The surface covered here is a largely hydrophobic patch on a small helix-turn-helix domain protein. It spans two helices and their neighboring loops, with polar and charged side chains around its rim. The binder is a 122-residue nanobody.

Target sequence: MTIGKRIREVRLQNDMSLRDFAELIEVTDTAVMEWEKGISNIPFVCAIEIADRFDVKLNWLAGLED

Starting nanobody: QVQLQESGGGLVQAGGSLRLSCAAAGRIDSDYFMGWFRQAPGKEREFVGTMLLINGKIYYADSVKGRFIISRDNAKNTVYLQMNSLKPEDTAVYYCAAGDIYSGFLPEIGYWGQGTQVTVSS

The predicted pose of the binder on its target:
């Protein structure tokens, strides 16, 4: 599973729209959409913020662990 | 340009402790992170922990939380990894990493040290 698919899984497990998710972590909904589709790579600070706010493992999010 | 040099690796018994150091040469801006990754034989390099230099916020992988402590010596431009209660599964080459916090997450992290071996015997 790609990093983008795992970001999408975190967002959907929390019942959040792209806009609500983006607003929470202080980015644009376009940025989140691009990460989820693999168009752009998520910035390091954003990956940490998602892991911290949603209590998910960063290594899982990055695809380094199942 | 930043150059990173790790030190402090070695052989230790399970339950023991080691302290790794990462000295940075060159300019480290406040919008950088400095952190630690590790790679066990035959596995992908994995995140261990990091410090965001702008506010000092520290984040750890779940597998090391409560056992590993990251600290910084601003005067020496050095970040430390205090590893306590070591387990055989902590055996790996440990890498210091640094980069702009707005850089992409792996593989786009900009600066890496050469690695230092940590071996934990049972």
């Amino acid at each position: 599973m790609t990093i983008g698919k795992r970001i999408r899984e975190v967002r959907l497990q929390n019942d959040m729209s792209l806009r609500d998710f983006a607003e929470l972590i202080e980015v644009t909904d376009t940025a989140v959409m691009e990460w989820e589709k693999g168009i752009s790579n998520i910035p390091f600070v954003c990956a940490i913020e998602i892991a911290d706010r949603f209590d998910v493992k960063l290594n899982w999010l990055a695809g380094l662990e199942d | 340009q930043v150059q990173l040099q790790e030190s402090g690796g070695g052989l230790v018994q399970a339950g023991g402790s080691l302290r790794l150091s990462c000295a940075a040469a060159g300019r480290i801006d406040s919008d950088y992170f400095m952190g630690w990754f590790r790679q066990a034989p035959g596995k992908e390099r994995e995140f261990v922990g990091t410090m965001l230099l702008i506010n000092g916020k520290i984040y750890y992988a779940d597998s090391v939380k409560g056992r590993f402590i990251i600290s910084r010596d601003n005067a020496k431009n050095t970040v430390y990894l205090q590893m306590n209660s070591l387990k055989p599964e902590d055996t790996a080459v440990y890498y210091c990493a640094a980069g702009d916090i707005y850089s992409g997450f792996l593989p786009e992290i900009g600066y890496w040290g050469q690695g230092t071996q940590v071996t934990v015997s049972s």

All structures and all changes in binding are computed, and none has been checked by experiment. Residues are numbered sequentially along each chain, not by an antibody scheme.

At the start, the binder's Phe33, Thr50, Phe105 and Ile109 surround target Phe44, CDR2 reaches target Ile48 and Asp52, and CDR3 makes backbone hydrogen bonds along the target's Asn41 to Val45 stretch. Each mutant is built on and compared with the baseline, the best design so far.

Q: What does Y59F do?

A: It scores level with the baseline and is not kept. In CDR2, either ring lies against target Ile48 and Asp52, so the tyrosine hydroxyl seems to add little here.

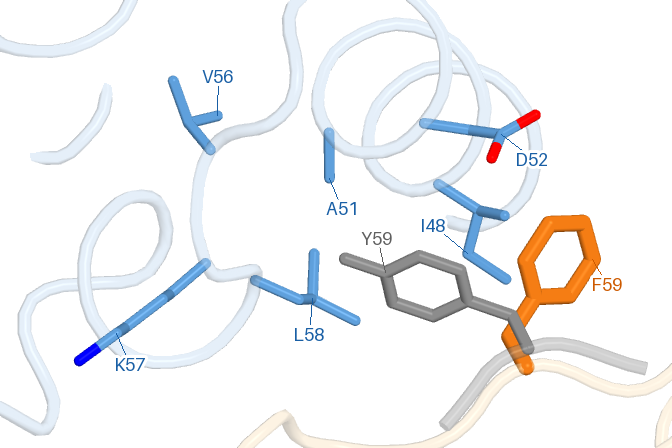
Y59F, with the old side chain in gray, the new one in orange and target residues, including Ile48 and Asp52, in blue. Throughout, dashed lines are the polar contacts of just the one model drawn; only those that persist from model to model count as bonds in the text.

Q: How does L52F/G104E fare?

A: Predicted binding is about the same, so the baseline stands. Binder Leu52 in CDR2 only grazes target Val45 and Ile48, whereas Phe52 presses on both and on Phe44. In CDR3, Glu104 adds a hydrogen bond to target Asn41, and Phe105 gains target Ala47, but Glu108 loses its contact with Asn41. Added contacts need not bring a net gain.

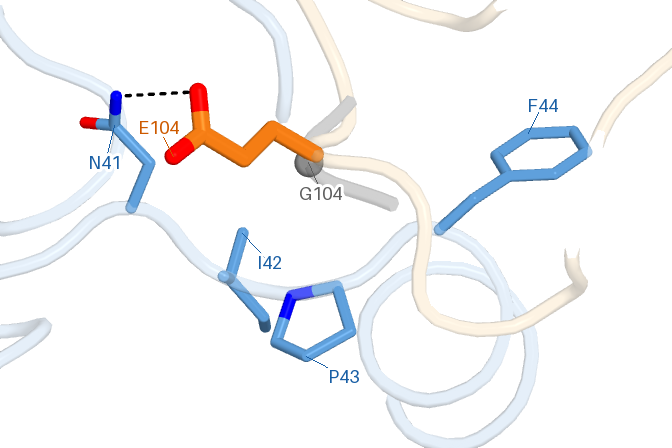
G104E beside target Asn41, Ile42, Pro43 and Phe44.

Q: What about Y59I/I109A?

A: This mutant scores below the baseline and is dropped. It removes the ring that meets target Ile48 and Asp52 and shortens a CDR3 side chain touching target Phe44. Lost packing is a plausible cause, but the complex cannot be modelled reliably.

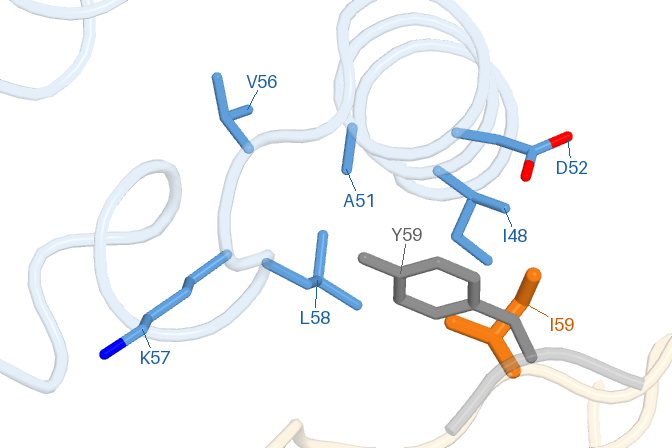
Y59I near target Ile48, Ala51, Asp52 and Leu58.

Q: What comes of L52F/Y59F/G104E/E108G?

A: It is predicted to bind better and becomes the baseline. Binder Phe52 again covers target Phe44, Val45 and Ile48, and Glu104 bonds to target Asn41, which Gly108 no longer touches. Binder Phe59 now reaches target Ala51 and Leu58 as well as Ile48 and Asp52, a mostly nonpolar setting that suits a plain ring. Binder Lys57 gains a salt bridge to target Glu49, and Phe105 picks up target Ala47. Three of these replacements make no difference in earlier mutants, so the gain may come from E108G or from the combination.

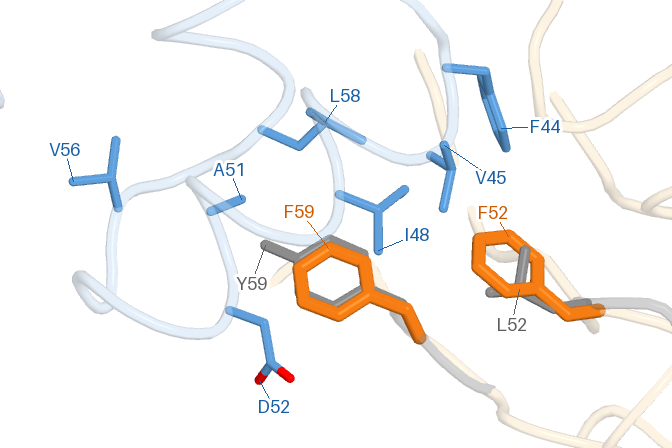
Y59F and L52F with target Phe44, Val45, Ile48, Ala51 and Leu58.

Q: How does F59Y/P107F compare?

A: Predicted binding is weaker, and neither replacement is kept. Binder Tyr59 holds target Ile48 and Leu58 but loses Ala51 and Asp52, and the bridge from binder Lys57 to target Glu49 disappears. CDR3 position 107 has no lasting contact either way, so the contacts point to position 59, though an effect on loop shape is possible.

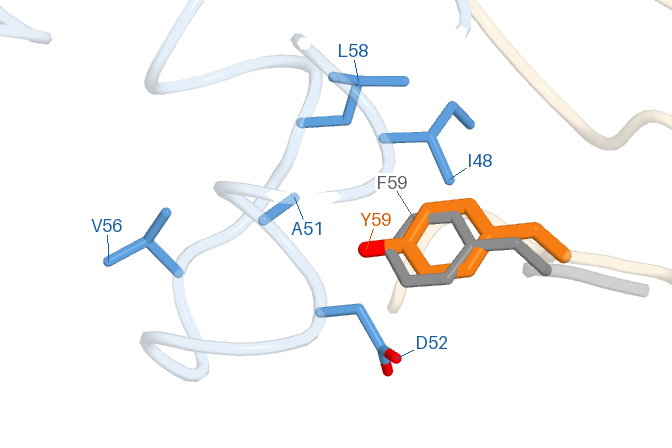
F59Y with target Ile48, Ala51, Asp52 and Leu58.

Q: What is the effect of D31N/F59Y/E104S/G108D?

A: The set is computed to be unfavorable and is discarded. Binder Tyr59 gives up target Ala51 and Leu58, and Ser104 trades the bond to target Asn41 for a backbone bond to Phe44. Binder positions 31 and 108 stay clear of the target. Binder Lys57 loses its salt bridges, and Phe52 leaves target Phe44 as the framework's Phe37 and Phe47 meet it. No single replacement can be blamed.

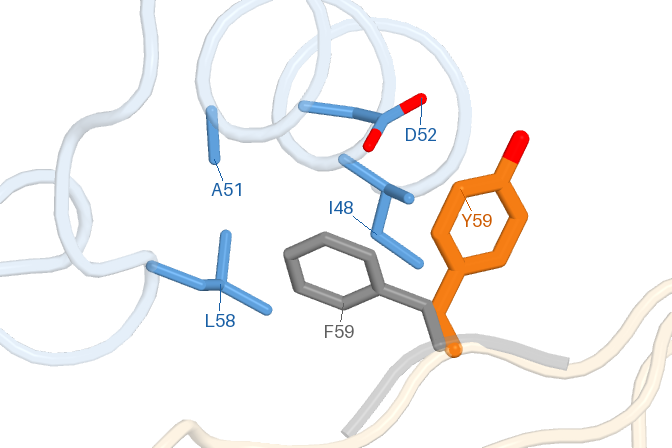
F59Y alongside target Ile48, Ala51, Asp52 and Leu58.

Q: What happens with F33M?

A: It scores below the baseline, so Phe33 stays in CDR1. Methionine still touches target Phe44, but a flexible chain probably fits that ring less well than another aromatic does. Farther off, binder Lys57 loses target Glu49, and Phe59 loses target Ala51 and Asp52.

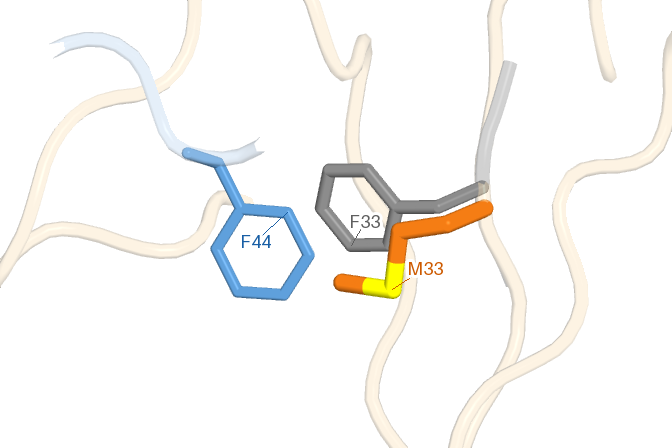
F33M next to target Phe44.

Q: And F59Y alone?

A: It is predicted to bind worse, and Phe59 is retained. Tyrosine keeps target Ile48 and Asp52 but not Ala51 and Leu58, perhaps because its hydroxyl is poorly suited to that nonpolar spot. Since the two rings tie in the starting design, the preference appears to depend on the accompanying replacements.

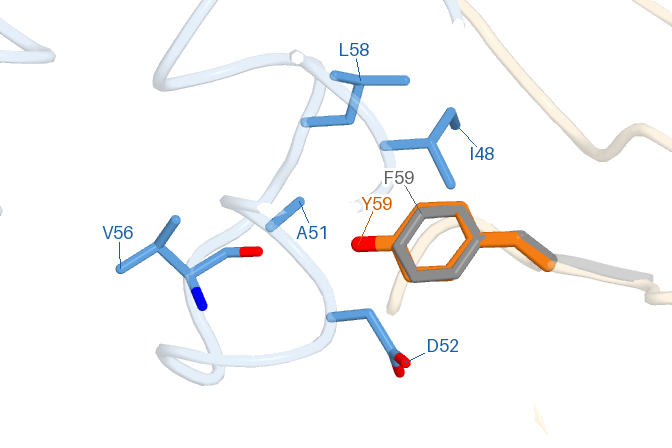
F59Y facing target Ile48, Ala51, Asp52, Val56 and Leu58.

Q: Where does D29S/K57R land?

A: It scores above the baseline and takes its place. Binder Arg57 bridges to target Glu49 and Asp52 just as lysine does, and CDR1 position 29 has no stable contact before or after. Arginine's broad charged group may span the acids better, but the contacts do not separate the two replacements.

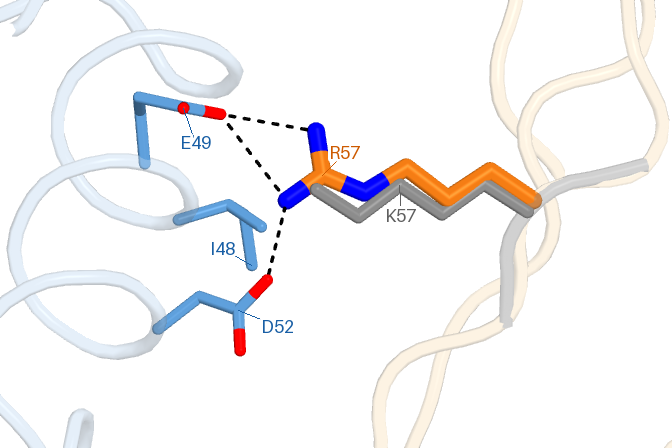
K57R with target Ile48, Glu49 and Asp52.

Q: What does T50I/S103G do?

A: The pair weakens predicted binding and is set aside. In CDR2, Thr50 touches target Phe44, whereas Ile50 meets target Ile48 instead, and binder Phe52 also loses Phe44. Gly103 preserves the CDR3 backbone bond to that residue. Poorer packing around the target's ring, or a floppier loop, could be responsible.

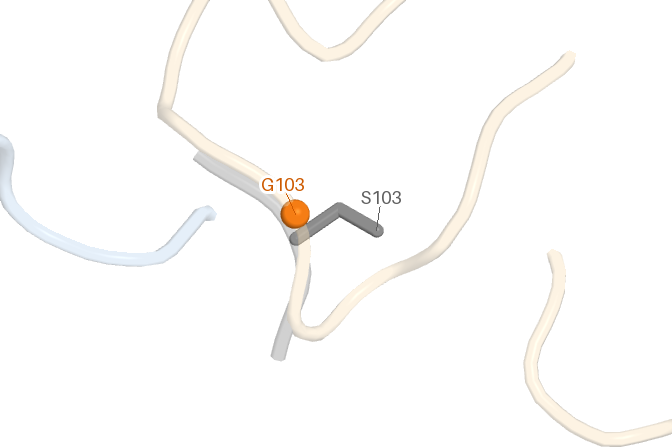
S103G, with no target residue near enough to be drawn.

Q: How does D31N/T50N turn out?

A: It is computed to be favorable, and both replacements carry forward. Binder Asn50 touches target Phe44 as threonine does, and framework Phe47 now joins it there. Binder Asn31 makes no lasting contact, though it removes a negative charge. A small polar residue at 50 may let the nearby rings settle, but neither replacement is tested alone.

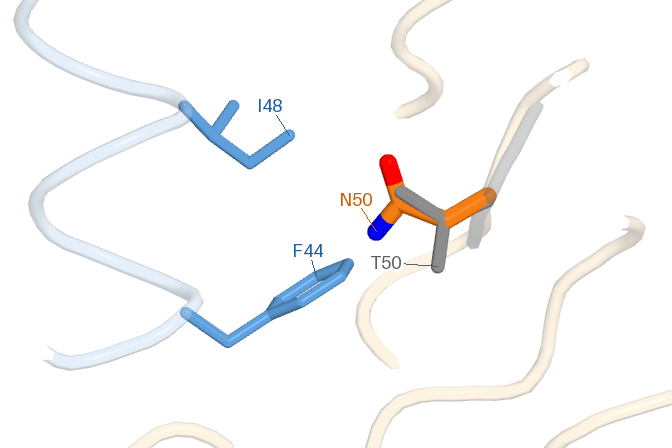
T50N beside target Phe44 and Ile48.

Q: What follows from N50T/F52L?

A: Predicted binding is far weaker, so the baseline holds. Binder Thr50 still meets target Phe44, but Leu52 merely brushes target Ile48, where Phe52 covers Phe44, Val45 and Ile48. Binder Phe47 also loses target Ile48. Leucine seems too small to span this patch, although N50T may share the cost.

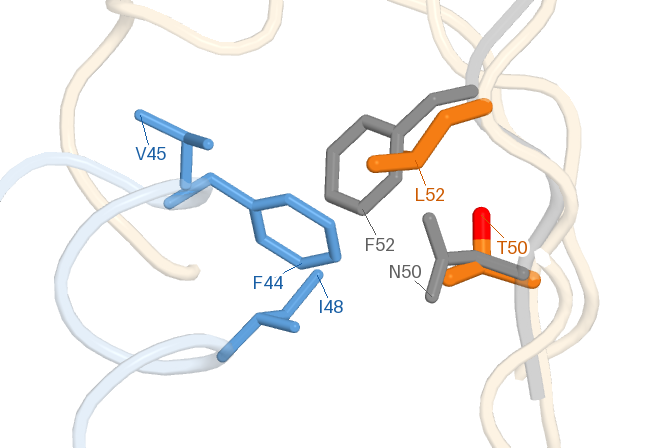
F52L and N50T with target Phe44, Val45 and Ile48.

Q: What about P107N?

A: This mutant is predicted to bind better and is the new baseline. Neither proline nor asparagine at this CDR3 position stays in touch with the target, so the contacts do not explain the gain. Releasing proline's backbone constraint may help the loop settle.

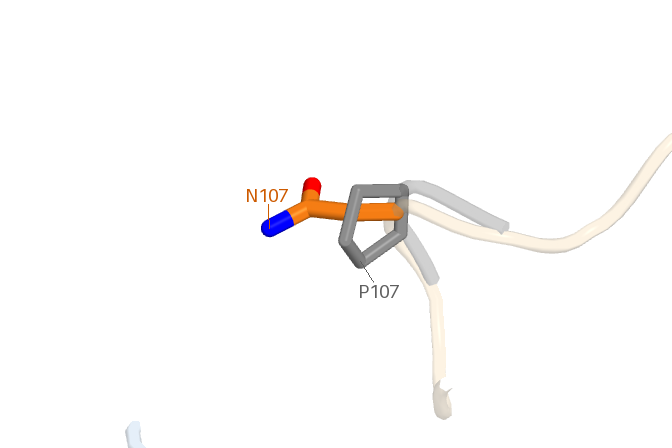
P107N, with no target residue within drawing range.

Q: How does F52L/I101Y fare?

A: It scores far below the baseline and is rejected. It removes the Phe52 ring and enlarges binder Ile101, a CDR3 residue that rests on target Val45 and bonds to the backbone of Phe44 and Val45. No dependable model of the complex emerges, so a gap at 52 and crowding at 101 are only conjectures.

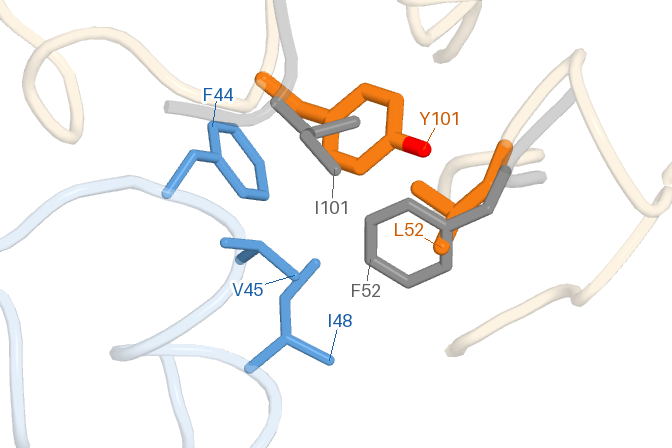
I101Y and F52L near target Phe44, Val45 and Ile48.

Q: What is the effect of R57K/L106W?

A: The pair is computed to be unfavorable and is not kept. Binder Lys57 holds target Asp52 but loses Glu49. In CDR3, Trp106 adds target Ala62 to leucine's contact with Leu64, while binder Phe47 and Ile109 come away from target Phe44. New contacts at the edge apparently fail to offset these losses.

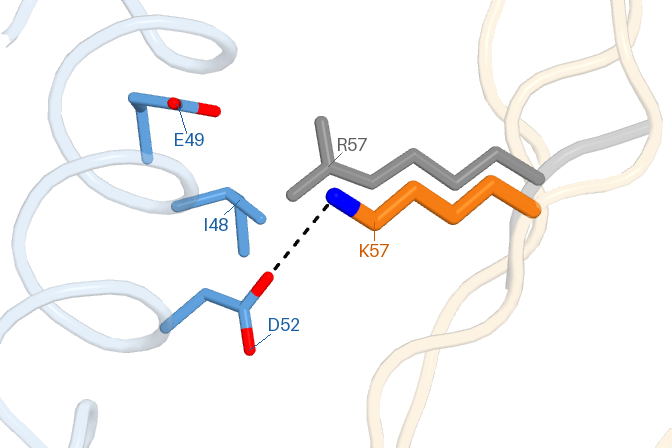
R57K alongside target Ile48, Glu49 and Asp52.

Q: What comes of F33L/Y102R/L106W/I109L?

A: It is predicted to bind much worse, leaving the baseline unchanged. Binder Leu33 and Leu109 still touch target Phe44, and Trp106 again adds target Ala62. However, CDR3 loses the packing of Tyr102 on target Val45, as Arg102 only skims target Pro43. Binder Phe47 and Asn50 also leave target Phe44, though framework Phe37 meets it. The damage may have several sources.

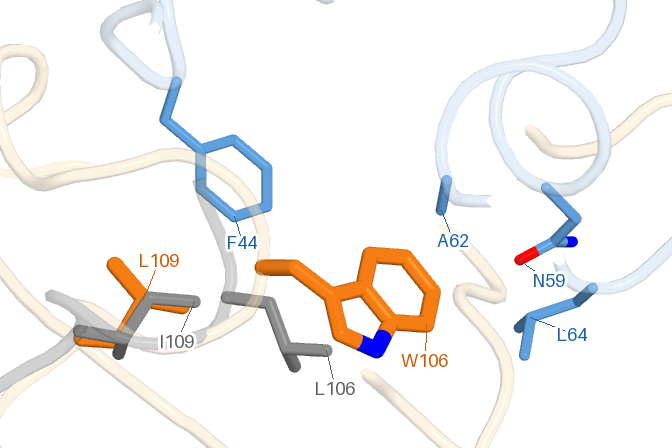
L106W and I109L with target Phe44, Asn59, Ala62 and Leu64.

Q: Where does F59N/Y102L land?

A: It scores far below the baseline and is dropped. The binder's small, polar Asn59 keeps only target Ile48, losing Ala51, Asp52 and Leu58. Binder Leu102 makes only glancing contact with target Pro43 and Val45. Each replacement removes a ring from a nonpolar surface, so both may contribute.

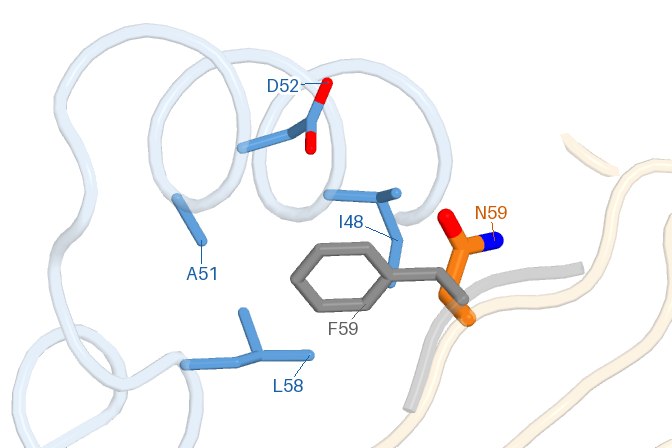
F59N beside target Ile48, Ala51, Asp52 and Leu58.

Q: What happens with N31S/R57K/F105V/G108E?

A: The set is computed to be strongly unfavorable and is discarded. In the baseline, binder Phe105 lies among target Phe44, Ala47, Leu58 and Ala62, a space valine probably cannot fill. Binder Arg57 pairs with the target's acids, while positions 31 and 108 have no lasting contact. The mutant cannot be placed with confidence, so the cause remains uncertain.

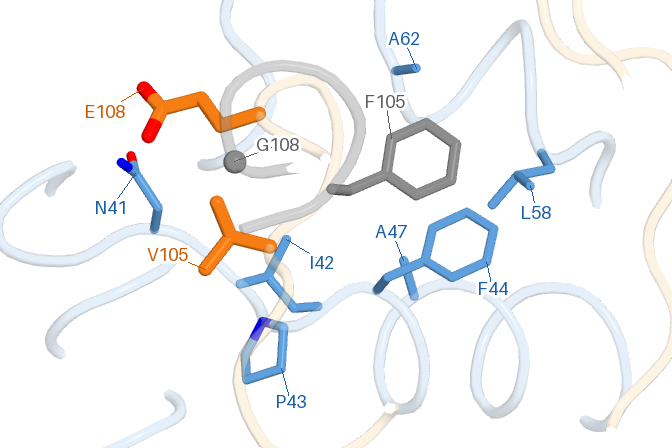
F105V and G108E with target Asn41, Phe44, Ala47, Leu58 and Ala62.

Q: How does Y102L/S103I compare?

A: Predicted binding is much weaker, and the baseline stays. Binder Leu102 again only grazes target Pro43 and Val45. Binder Ile103 keeps the backbone bond to target Phe44, but framework Phe47 loses its hold on that residue. Every mutant lacking Tyr102 scores far below its baseline, which suggests the ring matters, though it is never replaced alone.

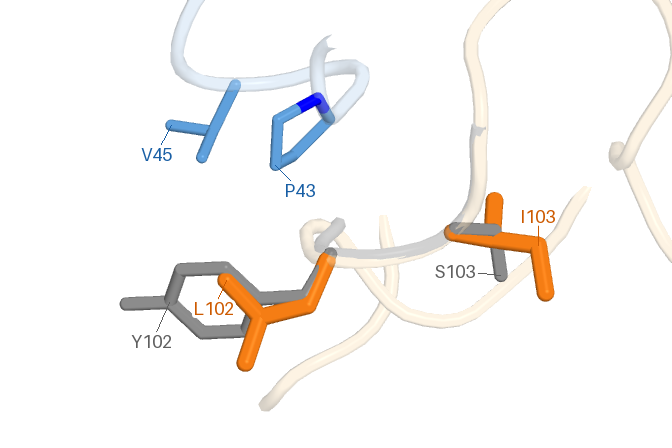
S103I and Y102L near target Pro43 and Val45.

The best design overall is the baseline reached with P107N. It carries D29S/D31N/T50N/L52F/K57R/Y59F/G104E/P107N/E108G, has a confidently modelled interface, and is predicted to bind far better than the starting nanobody.

Final sequence: QVQLQESGGGLVQAGGSLRLSCAAAGRISSNYFMGWFRQAPGKEREFVGNMFLINGRIFYADSVKGRFIISRDNAKNTVYLQMNSLKPEDTAVYYCAAGDIYSEFLNGIGYWGQGTQVTVSS

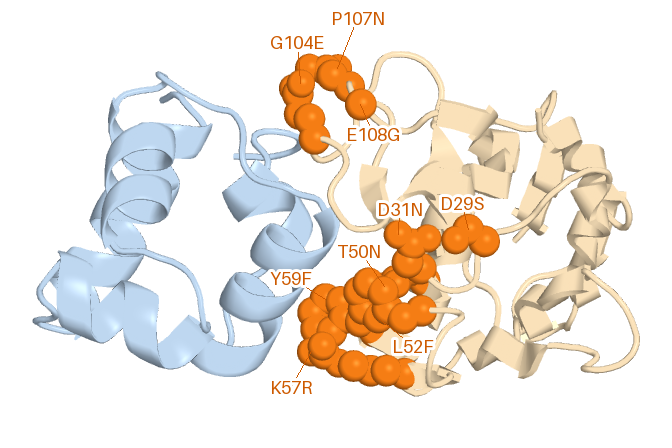
The whole final complex, with the target in pale blue, the binder in pale orange and side chains that differ from the start as orange spheres.

Against this target, the predictions favor a binder that encloses target Phe44 in mostly aromatic and aliphatic side chains: Phe33, Phe47, Phe52, Phe105 and Ile109, with a small polar residue such as Asn50 alongside. They also favor binder Tyr102 over target Val45 and, in this improved setting, Phe59 against target Ile48, Ala51 and Leu58. At the rim, the preferred design pairs binder Arg57 with target Glu49 and Asp52, and Glu104 with target Asn41. Its CDR3 keeps backbone bonds through positions 101, 103 and 105 and has asparagine rather than proline at 107. Single replacements support Phe33, Phe59 and Asn107, while the other preferences are inferred from combined replacements and contacts.

The predictions argue against trading the binder's rings at 33, 52, 59, 102 or 105 for nonaromatic side chains, and against adding bulk at the edge when it comes with looser packing around target Phe44 or a lost salt bridge.